# Mutating a minibinder against a DUF4911 protein

The target is a bacterial DUF4911 domain-containing protein.

Target sequence: MLYWVVATLPVDLLDLLREKFEEVGIVRFTAAEVEVLGQETESVDGVHAMRVEVAVNEEFLSPALAVLDELSANGNEVNVHVGSLKDARRIRTGEAGSDAI

Starting binder sequence: MRIRVYRSVANGNPIINIEVDEERFRIEIDPDGDALVKIFGSDVSLDEIFGEGNLRYKPTPPLPDEAVLRRAAASVLDDEAVVDEIVARVLQ

A model of the two together, with the target as the first chain:
């Protein structure tokens, strides 16, 4: 079973997240700085955050969530969503499933 | 038929998020011209994929290579006209 894990967190936590992910064996993830638009009443512009997305198999799901929970428990604003992936594949190399992610 | 396309970026690489009716998938294109296709389960909502439409990426997502985009989309979708529409919306 493959999972898509997406988290939004303060930009300054990215290096710590990478370190913690590496400790549990998670080295492939995407990170993008985003501006979250609308609804934020204190800001003239949107709120800046880091959007991190990782695809994991069932073995790594709990470790990934534990890292994110640790960051959240330290008082940081970390929002996490988990969804399923039906499939993952690389078009040129033909890698599929866990090997593609 | 409902087609939605949303461009995003990670590590400077284009990401194309696509919904055709109830099929939701994304294409992550690397600099070497390979593409990683991820097909989302039915439990994943458009709001989670698109950030409720309220995300602006920094930097602005780059345009993907057309041939790579077309090949990757065609690996998911059987309808050439739908693939053509997706490519057109992405590259406009």
């Amino acid at each position: 079973m493959l999972y898509w894990v997406v988290a939004t967190l303060p930009v300054d936590l990215l290096d710590l997240l990478r370190e913690k992910f590496e400790e549990v064996g998670i080295v492939r993830f995407t990170a993008a700085e985003v501006e979250v638009l609308g609804q934020e009443t204190e800001s003239v512009d949107g709120v800046h955050a880091m959007r991190v997305e990782v695809a994991v198999n069932e073995e790594f799901l709990s470790p990934a969530l534990a890292v994110l929970d640790e960051l959240s428990a330290n008082g940081n604003e970390v929002n996490v969503h988990v969804g399923s992936l039906k499939d993952a594949r690389r078009i040129r190399t033909g890698e599929a499933g866990s090997d593609a992610i | 038929m409902r087609i939605r396309v949303y461009r995003s970026v990670a590590n400077g690489n284009p990401i194309i998020n696509i919904e055709v009716d109830e099929e939701r998938f994304r294409i992550e294109i690397d600099p070497d011209g390979d593409a990683l296709v991820k097909i989302f389960g039915s439990d994943v909502s458009l709001d989670e994929i698109f950030g409720e439409g309220n995300l602006r990426y920094k930097p602005t997502p780059p345009l993907p290579d057309e041939a790579v985009l077309r090949r990757a989309a065609a690996s998911v979708l059987d309808d050439e006209a739908v693939v053509d529409e997706i490519v057109a919306r992405v590259l406009q």

Every structure and outcome here comes from computation, not from measurement.

## Round 1: What do R26Q, R56L and K58E do?

The design ranks higher than the start and becomes the parent sequence, on which further mutations are made. On binder strand 3, R26 forms a salt bridge with the target's E53 but sits near its positive R51. Glutamine hydrogen-bonds to E53 without that repulsion, a plausible source of the gain.

The other mutations cost contacts. L56, on strand 5, trades the target's E35 and L37 for V34, and loop residue E58 lets go of the target's E33 and H48.

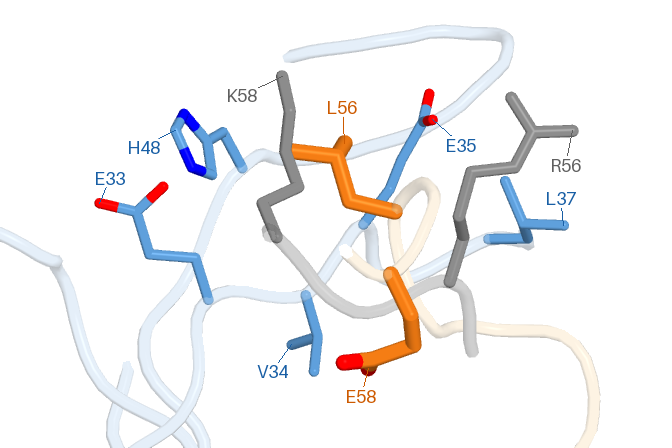
R56L and K58E near target E33, V34, E35, L37 and H48, with old side chains gray, new ones orange and target residues blue. Each close-up shows one of several predicted models, with close polar atoms joined by dashes; a bond that most other predictions lack is treated as absent in the text.

## Round 2: How do K38L and E48A fare?

Predicted affinity is higher, and both join the parent sequence. On binder strand 4, K38 touches only the target's L85, whereas leucine nestles against A55, L85 and A88, a nonpolar patch that should suit it. In helix 1, E48A gives up contacts with the target's W4, H81 and R51. The leucine is the likelier contributor, though neither mutation is tested alone.

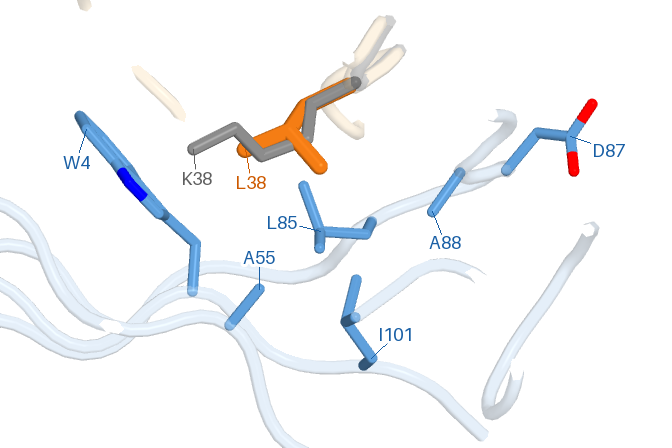
K38L among target W4, A55, L85 and A88.

## Round 3: What comes of I15N, D34S, V37D and I39K?

This design is predicted to bind far more weakly, so the parent sequence stays. On strand 4, D37 and K39 keep their backbone hydrogen bonds, but place a carboxylate against the target's nonpolar I91 and a positive charge beside its K86. Both are probably unfavorable. S34 also loses hydrogen bonds to the target backbone at I91 and R92, and N15, on strand 2, slips off the target's T30.

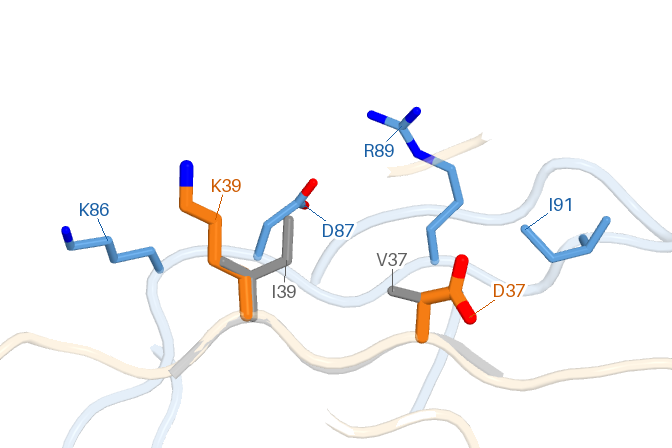
I39K and V37D beside target K86, D87, R89 and I91.

## Round 4: What about Q26M, L36G and F40W?

The trio ranks far lower and is dropped. Methionine cannot keep Q26's hydrogen bond to the target's E53. On strand 4, glycine removes the side chain lying against the target's R90 and A100, and may loosen the strand. W40 meets the target's W4 and L85 just as phenylalanine does, so its contacts reveal no obvious cost.

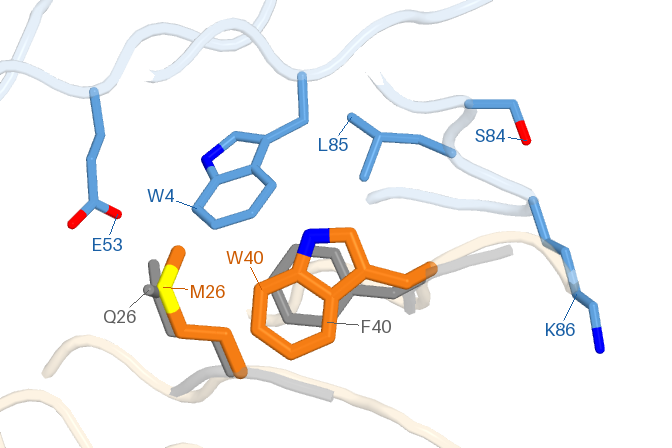
F40W and Q26M with target W4, E53 and L85.

## Round 5: Where do L38N, L56H, R71M and A72I lead?

They are expected to reduce affinity sharply, and none is kept. Polar N38 holds the target's L85 but loses A55 and A88, consistent with that patch preferring a nonpolar partner. In binder helix 2, contact with the target's I91 passes from position 71 to I72. H56 gains a backbone hydrogen bond to the target's E35 and touches L37, without rescuing the set.

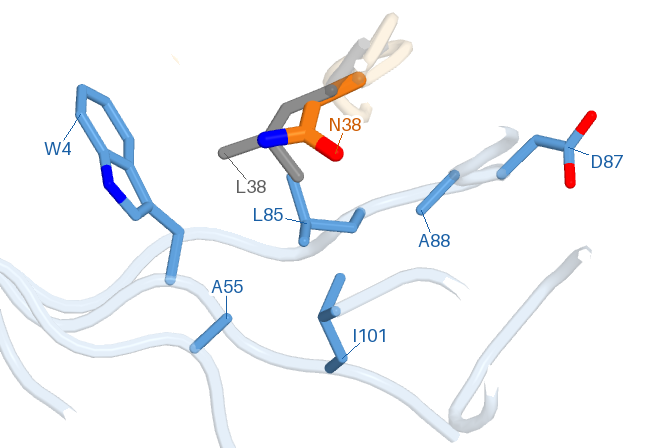
L38N facing target A55, L85 and A88.

## Round 6: How do E28D and Y57Q compare with the parent sequence?

The pair ranks lower and is left behind. On strand 5, Y57 bonds to the backbone of the target's E33 and rests against E33, V34 and H48. Glutamine keeps none of this. Binder position 28 only grazes the target's T30 with either acid, so losing the aromatic ring is the likelier cause.

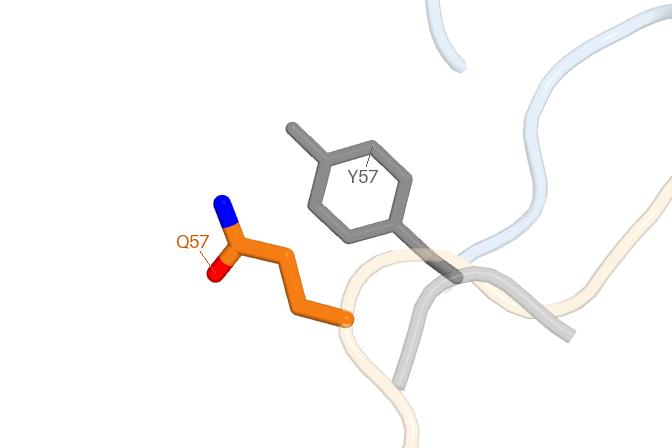
Y57Q, with the old binder laid onto the new pose and no target residue near enough to draw.

## Round 7: What happens with N11W and I39D?

Predicted affinity is much lower, and the parent sequence stands. W11, in a binder loop, gains a hydrogen bond to the backbone of the target's F29. D39 keeps isoleucine's contacts with the target's K86 and D87, so neither site shows a clear loss. Aspartate is a poor strand former, however, and may be uncomfortable beside the acidic D87.

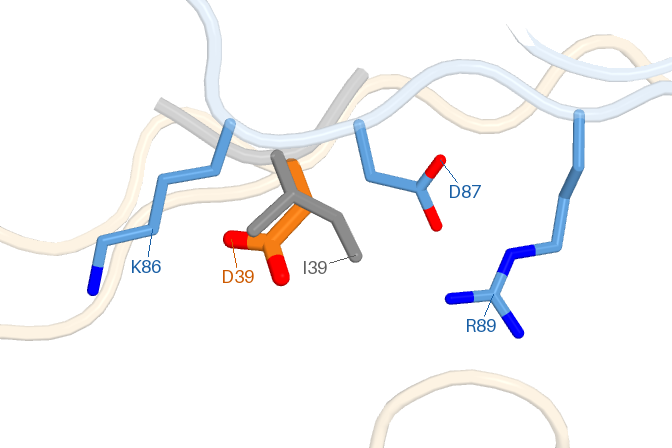
I39D next to target K86, D87 and R89.

## Round 8: What do A35W, L36Q, A72V and V76W change?

Together they are expected to hurt, and are discarded. W35 keeps alanine's contacts with the target's I91, while Q36 stays on the target's R90 and swaps packing against A100 for a hydrogen bond. From helix 2, V72 and W76 add contacts with the target's I91 and R89. Elsewhere, binder Q26 loses its bond to target E53 and binder I49 leaves target W4, so the added bulk may shift the fit.

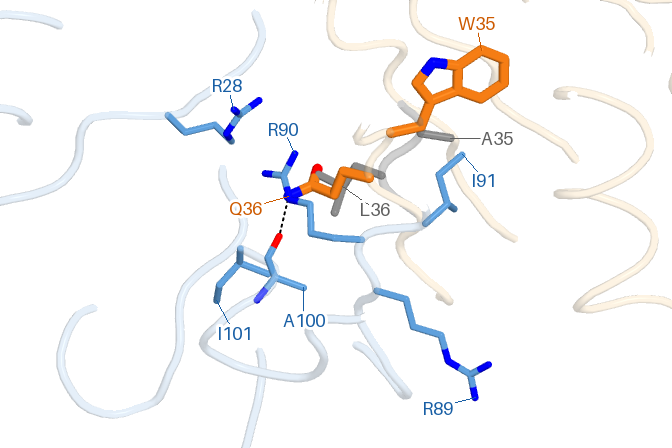
L36Q and A35W around target R89, R90, I91 and A100.

## Round 9: How do N11F, L38F and F50K turn out?

The design ranks lower and is not kept. F11 gains contacts along target residues F29 to A31, and F38 covers the same patch as leucine. In helix 1, F50 lies against the target's W4, R51 and E53, while lysine finds no lasting partner. A positive charge near R51 could be unwelcome, but its effect is not isolated.

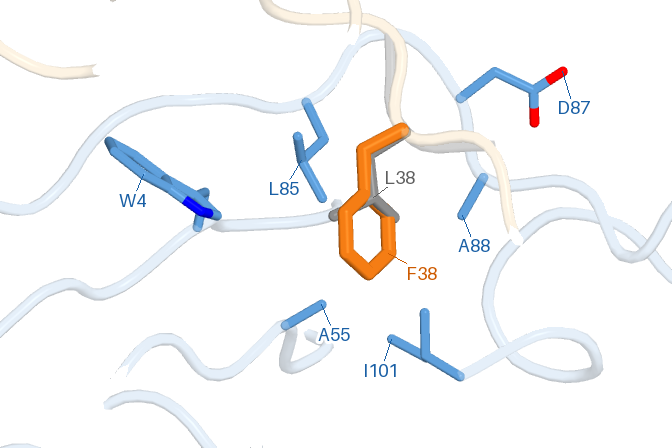
L38F against target A55, L85 and A88.

## Round 10: What is the effect of F40S and Y57Q?

Binding is predicted to be far weaker, so both are dropped. On strand 4, F40 spans the target's W4 and L85, but little serine reaches only W4. Q57 again loses tyrosine's contacts. The fall is larger than with Y57Q in round 6, suggesting that the ring at binder position 40 matters.

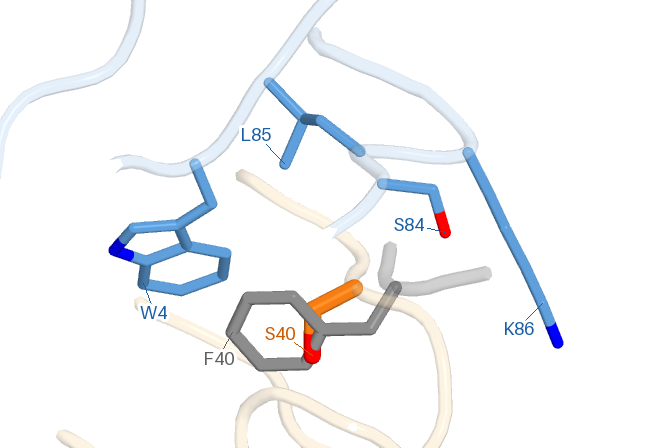
F40S beside target W4 and L85.

## Round 11: Where do D34N, F50Y and L55G rank?

They rank lower than the parent sequence, which stays. N34 loses aspartate's hydrogen bonds to the target backbone. Y50 remains on the target's W4 and R51 and hydrogen-bonds to E53. On strand 5, G55 pairs with the target's L37 instead of E35, and binder Y57 moves from target E33 to E35. Flexible glycine may let the strand slide into a less favorable alignment.

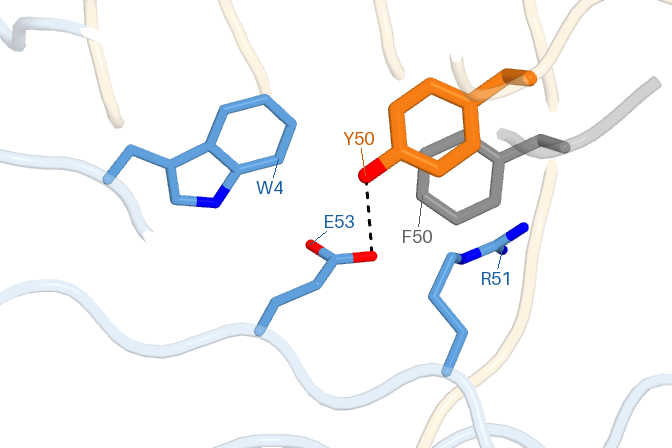
F50Y with target W4, R51 and E53.

## Round 12: What follows from V37I, L38F and F50D?

These mutations are expected to hurt badly, and none carries forward. On strand 4, I37 adds packing against the target's R89, and F38 reaches the target's W4. D50, however, gives up phenylalanine's hold on the target's W4, R51 and E53. Crowding along the strand or the new charge in helix 1 could be responsible.

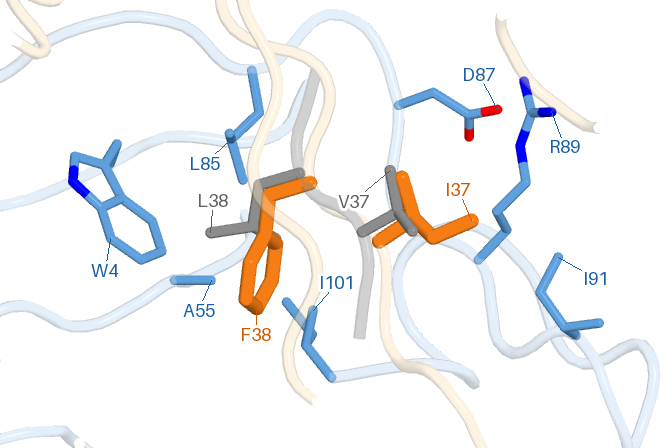
L38F and V37I among target W4, A55, L85, R89 and I91.

## Round 13: How about I39V, V44P, F50D and S75V?

The result ranks far lower and is set aside. V39 preserves isoleucine's contacts, but loop residue P44 leaves the target's W4 and G83, and D50 again disengages. In helix 2, V75 exchanges a hydrogen bond with the target's R89 for contact with I91. Withdrawing both positions 44 and 50 from the target's W4 is a plausible cost.

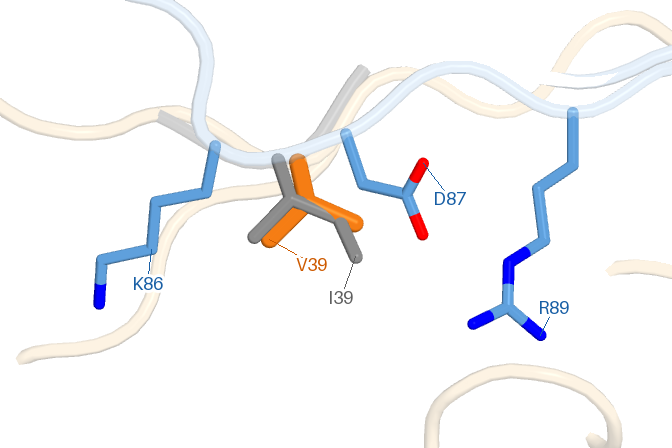
I39V alongside target K86, D87 and R89.

## Round 14: What do A10V and L56R do together?

Predicted affinity is lower, leaving the parent sequence unchanged. On strand 1, V10 touches the target's A31 as well as T30. Restoring R56 recovers a salt bridge and backbone hydrogen bond with the target's E35, plus packing against L37. These gains do not explain the result, though binder I15 loses target T30, perhaps displaced by the larger valine.

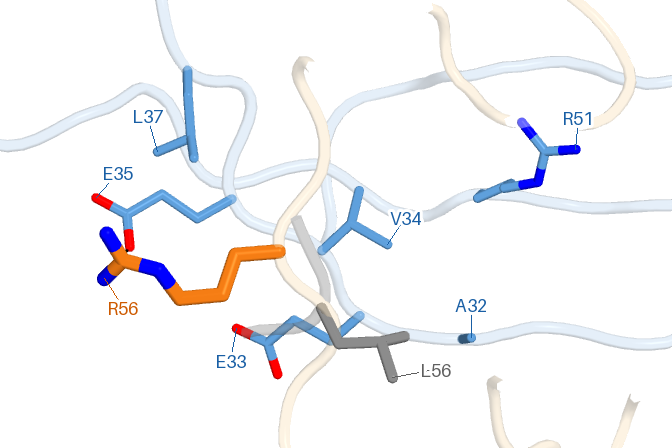
L56R near target V34, E35 and L37.

## Round 15: How does the binder respond to D34N, F50L and L55E?

Predicted affinity is about the same, and the parent sequence is retained. N34 still touches the target's R92 but loses its hydrogen bonds, and L50 makes no stable contact. E55 keeps the backbone bond to the target's E35. Neither D34 nor F50 therefore seems indispensable, although new contacts, including a salt bridge from binder E23 to target K86, may compensate.

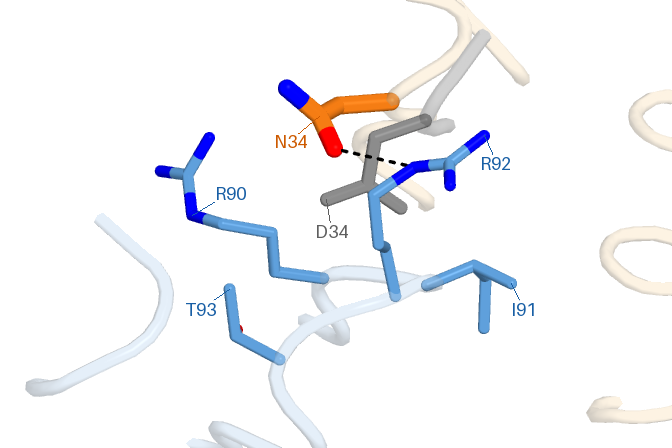
D34N beside target R90, I91, R92 and T93.

## Round 16: What comes of A35Y, L55A and R71I?

A large reduction in affinity is expected, and the set is dropped. Y35 keeps its contacts with the target's I91, and binder A55 still pairs with target E35. But I71 only brushes I91, and binder D34 loses its hydrogen bond to that same target residue. A bulky tyrosine and the loss of arginine's long reach may together disturb this corner.

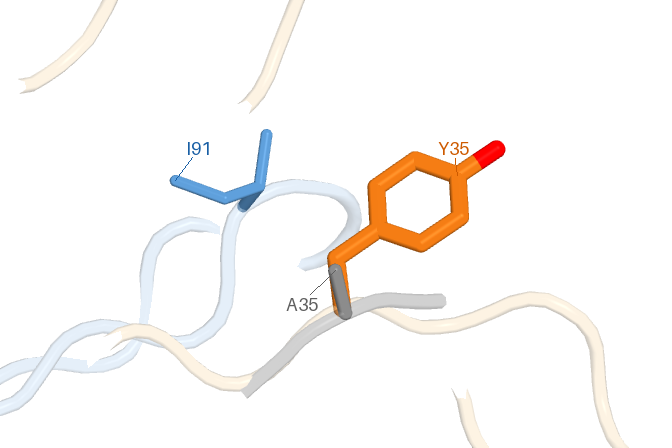
A35Y against target I91.

## Round 17: How do D30L, D34T and L38F fare?

This variant is predicted to bind much more weakly and goes no further. On strand 3, position 30 only skims the target before and after. T34 loses the hydrogen bonds to the target's I91 and R92 and leans on R90 instead. F38 again reaches the target's W4, while binder I49 loses it. Every design with L38F has ranked lower, hinting that the ring is too large, though it never appears alone.

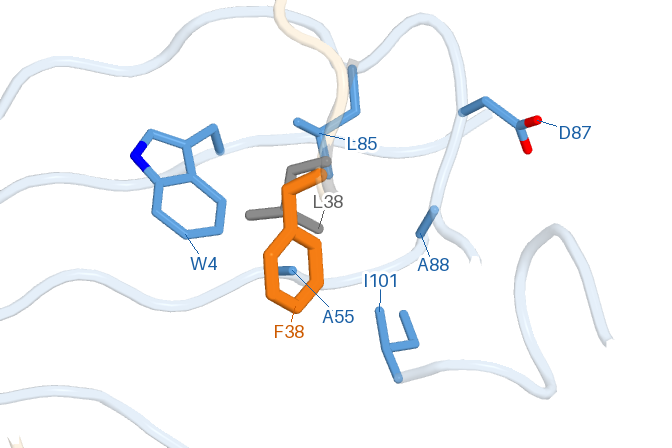
L38F with target W4, A55, L85 and A88.

## Round 18: What happens with D30T and L56V?

The pair is expected to reduce affinity and is not adopted. T30, like aspartate, hardly reaches the target's R90. V56 gains a backbone hydrogen bond to the target's E35 and contact with L37. Nothing at these sites explains the decline, although farther away binder I15 and F50 lose the target's T30 and E53, respectively.

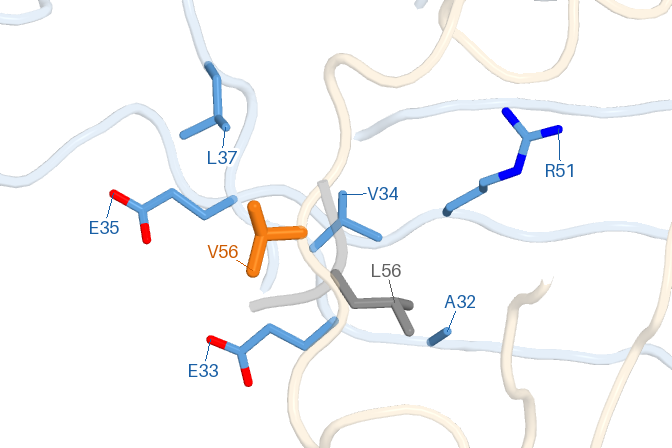
L56V near target V34, E35 and L37.

## Round 19: What about Y6Q, S42E, V44T and L56R?

This design is predicted to bind more tightly and becomes the parent sequence. In the loop after strand 4, T44 keeps valine's packing against the target's W4 and G83 and adds a hydrogen bond to the backbone of S84. Threonine has valine's shape with a hydroxyl, which seems to suit this spot. Nearby, E42 brings a negative charge loosely toward the target's K86, while position 6 stays off the interface.

R56 again engages the target's E35 and L37. Since L56R also appears in the lower-ranked round 14, the accompanying mutations evidently matter.

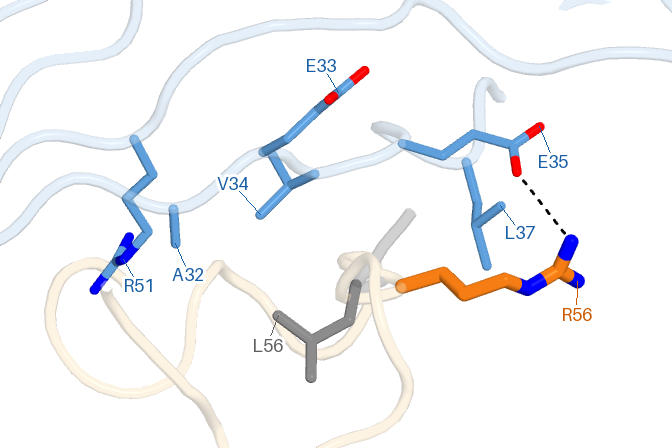
L56R alongside target E33, V34, E35 and L37.

## The design with Y6Q, R26Q, K38L, S42E, V44T, E48A and K58E

The round 19 design is the best overall, ranking far higher than the start with a confidently predicted interface. It combines rounds 1, 2 and 19, with position 56 back at its original arginine.

Final binder sequence: MRIRVQRSVANGNPIINIEVDEERFQIEIDPDGDALVLIFGEDTSLDAIFGEGNLRYEPTPPLPDEAVLRRAAASVLDDEAVVDEIVARVLQ

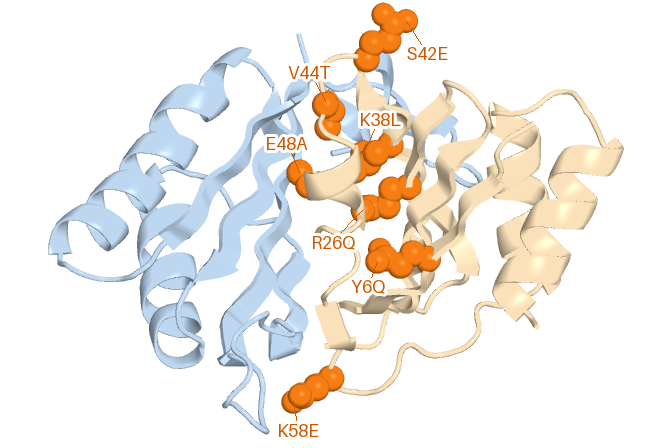
The whole final complex, with the target pale blue, the binder pale orange and side chains that differ from the start as orange spheres.

## What this target wants from a binder

The predictions favor backbone pairing at two sites: binder strand 4 along target S84 to I91, and strand 5 with its flanking loops along target E33 to L37. Because mutations always come in groups, the side-chain preferences are inferences.

On strand 4, the favored pattern is nonpolar: a small A35, leucines at 36 and 38, branched V37 and I39, and F40 against the target's W4 and L85. On strand 5, it is an aromatic Y57, with R56 able to bridge to the target's E35. Around these strands, the predictions favor neutral hydrogen bonders, with Q26 facing the target's E53 and T44 facing its S84.

They disfavor designs with charges at binder positions 37, 39 or 50, glycine at 36 or 55, proline at 44, or large rings at 35 or 38. The same goes for smaller polar replacements at 38, 40 or 57. Extra contacts alone are a poor guide, and the favored designs keep strand 4's close, nonpolar fit intact.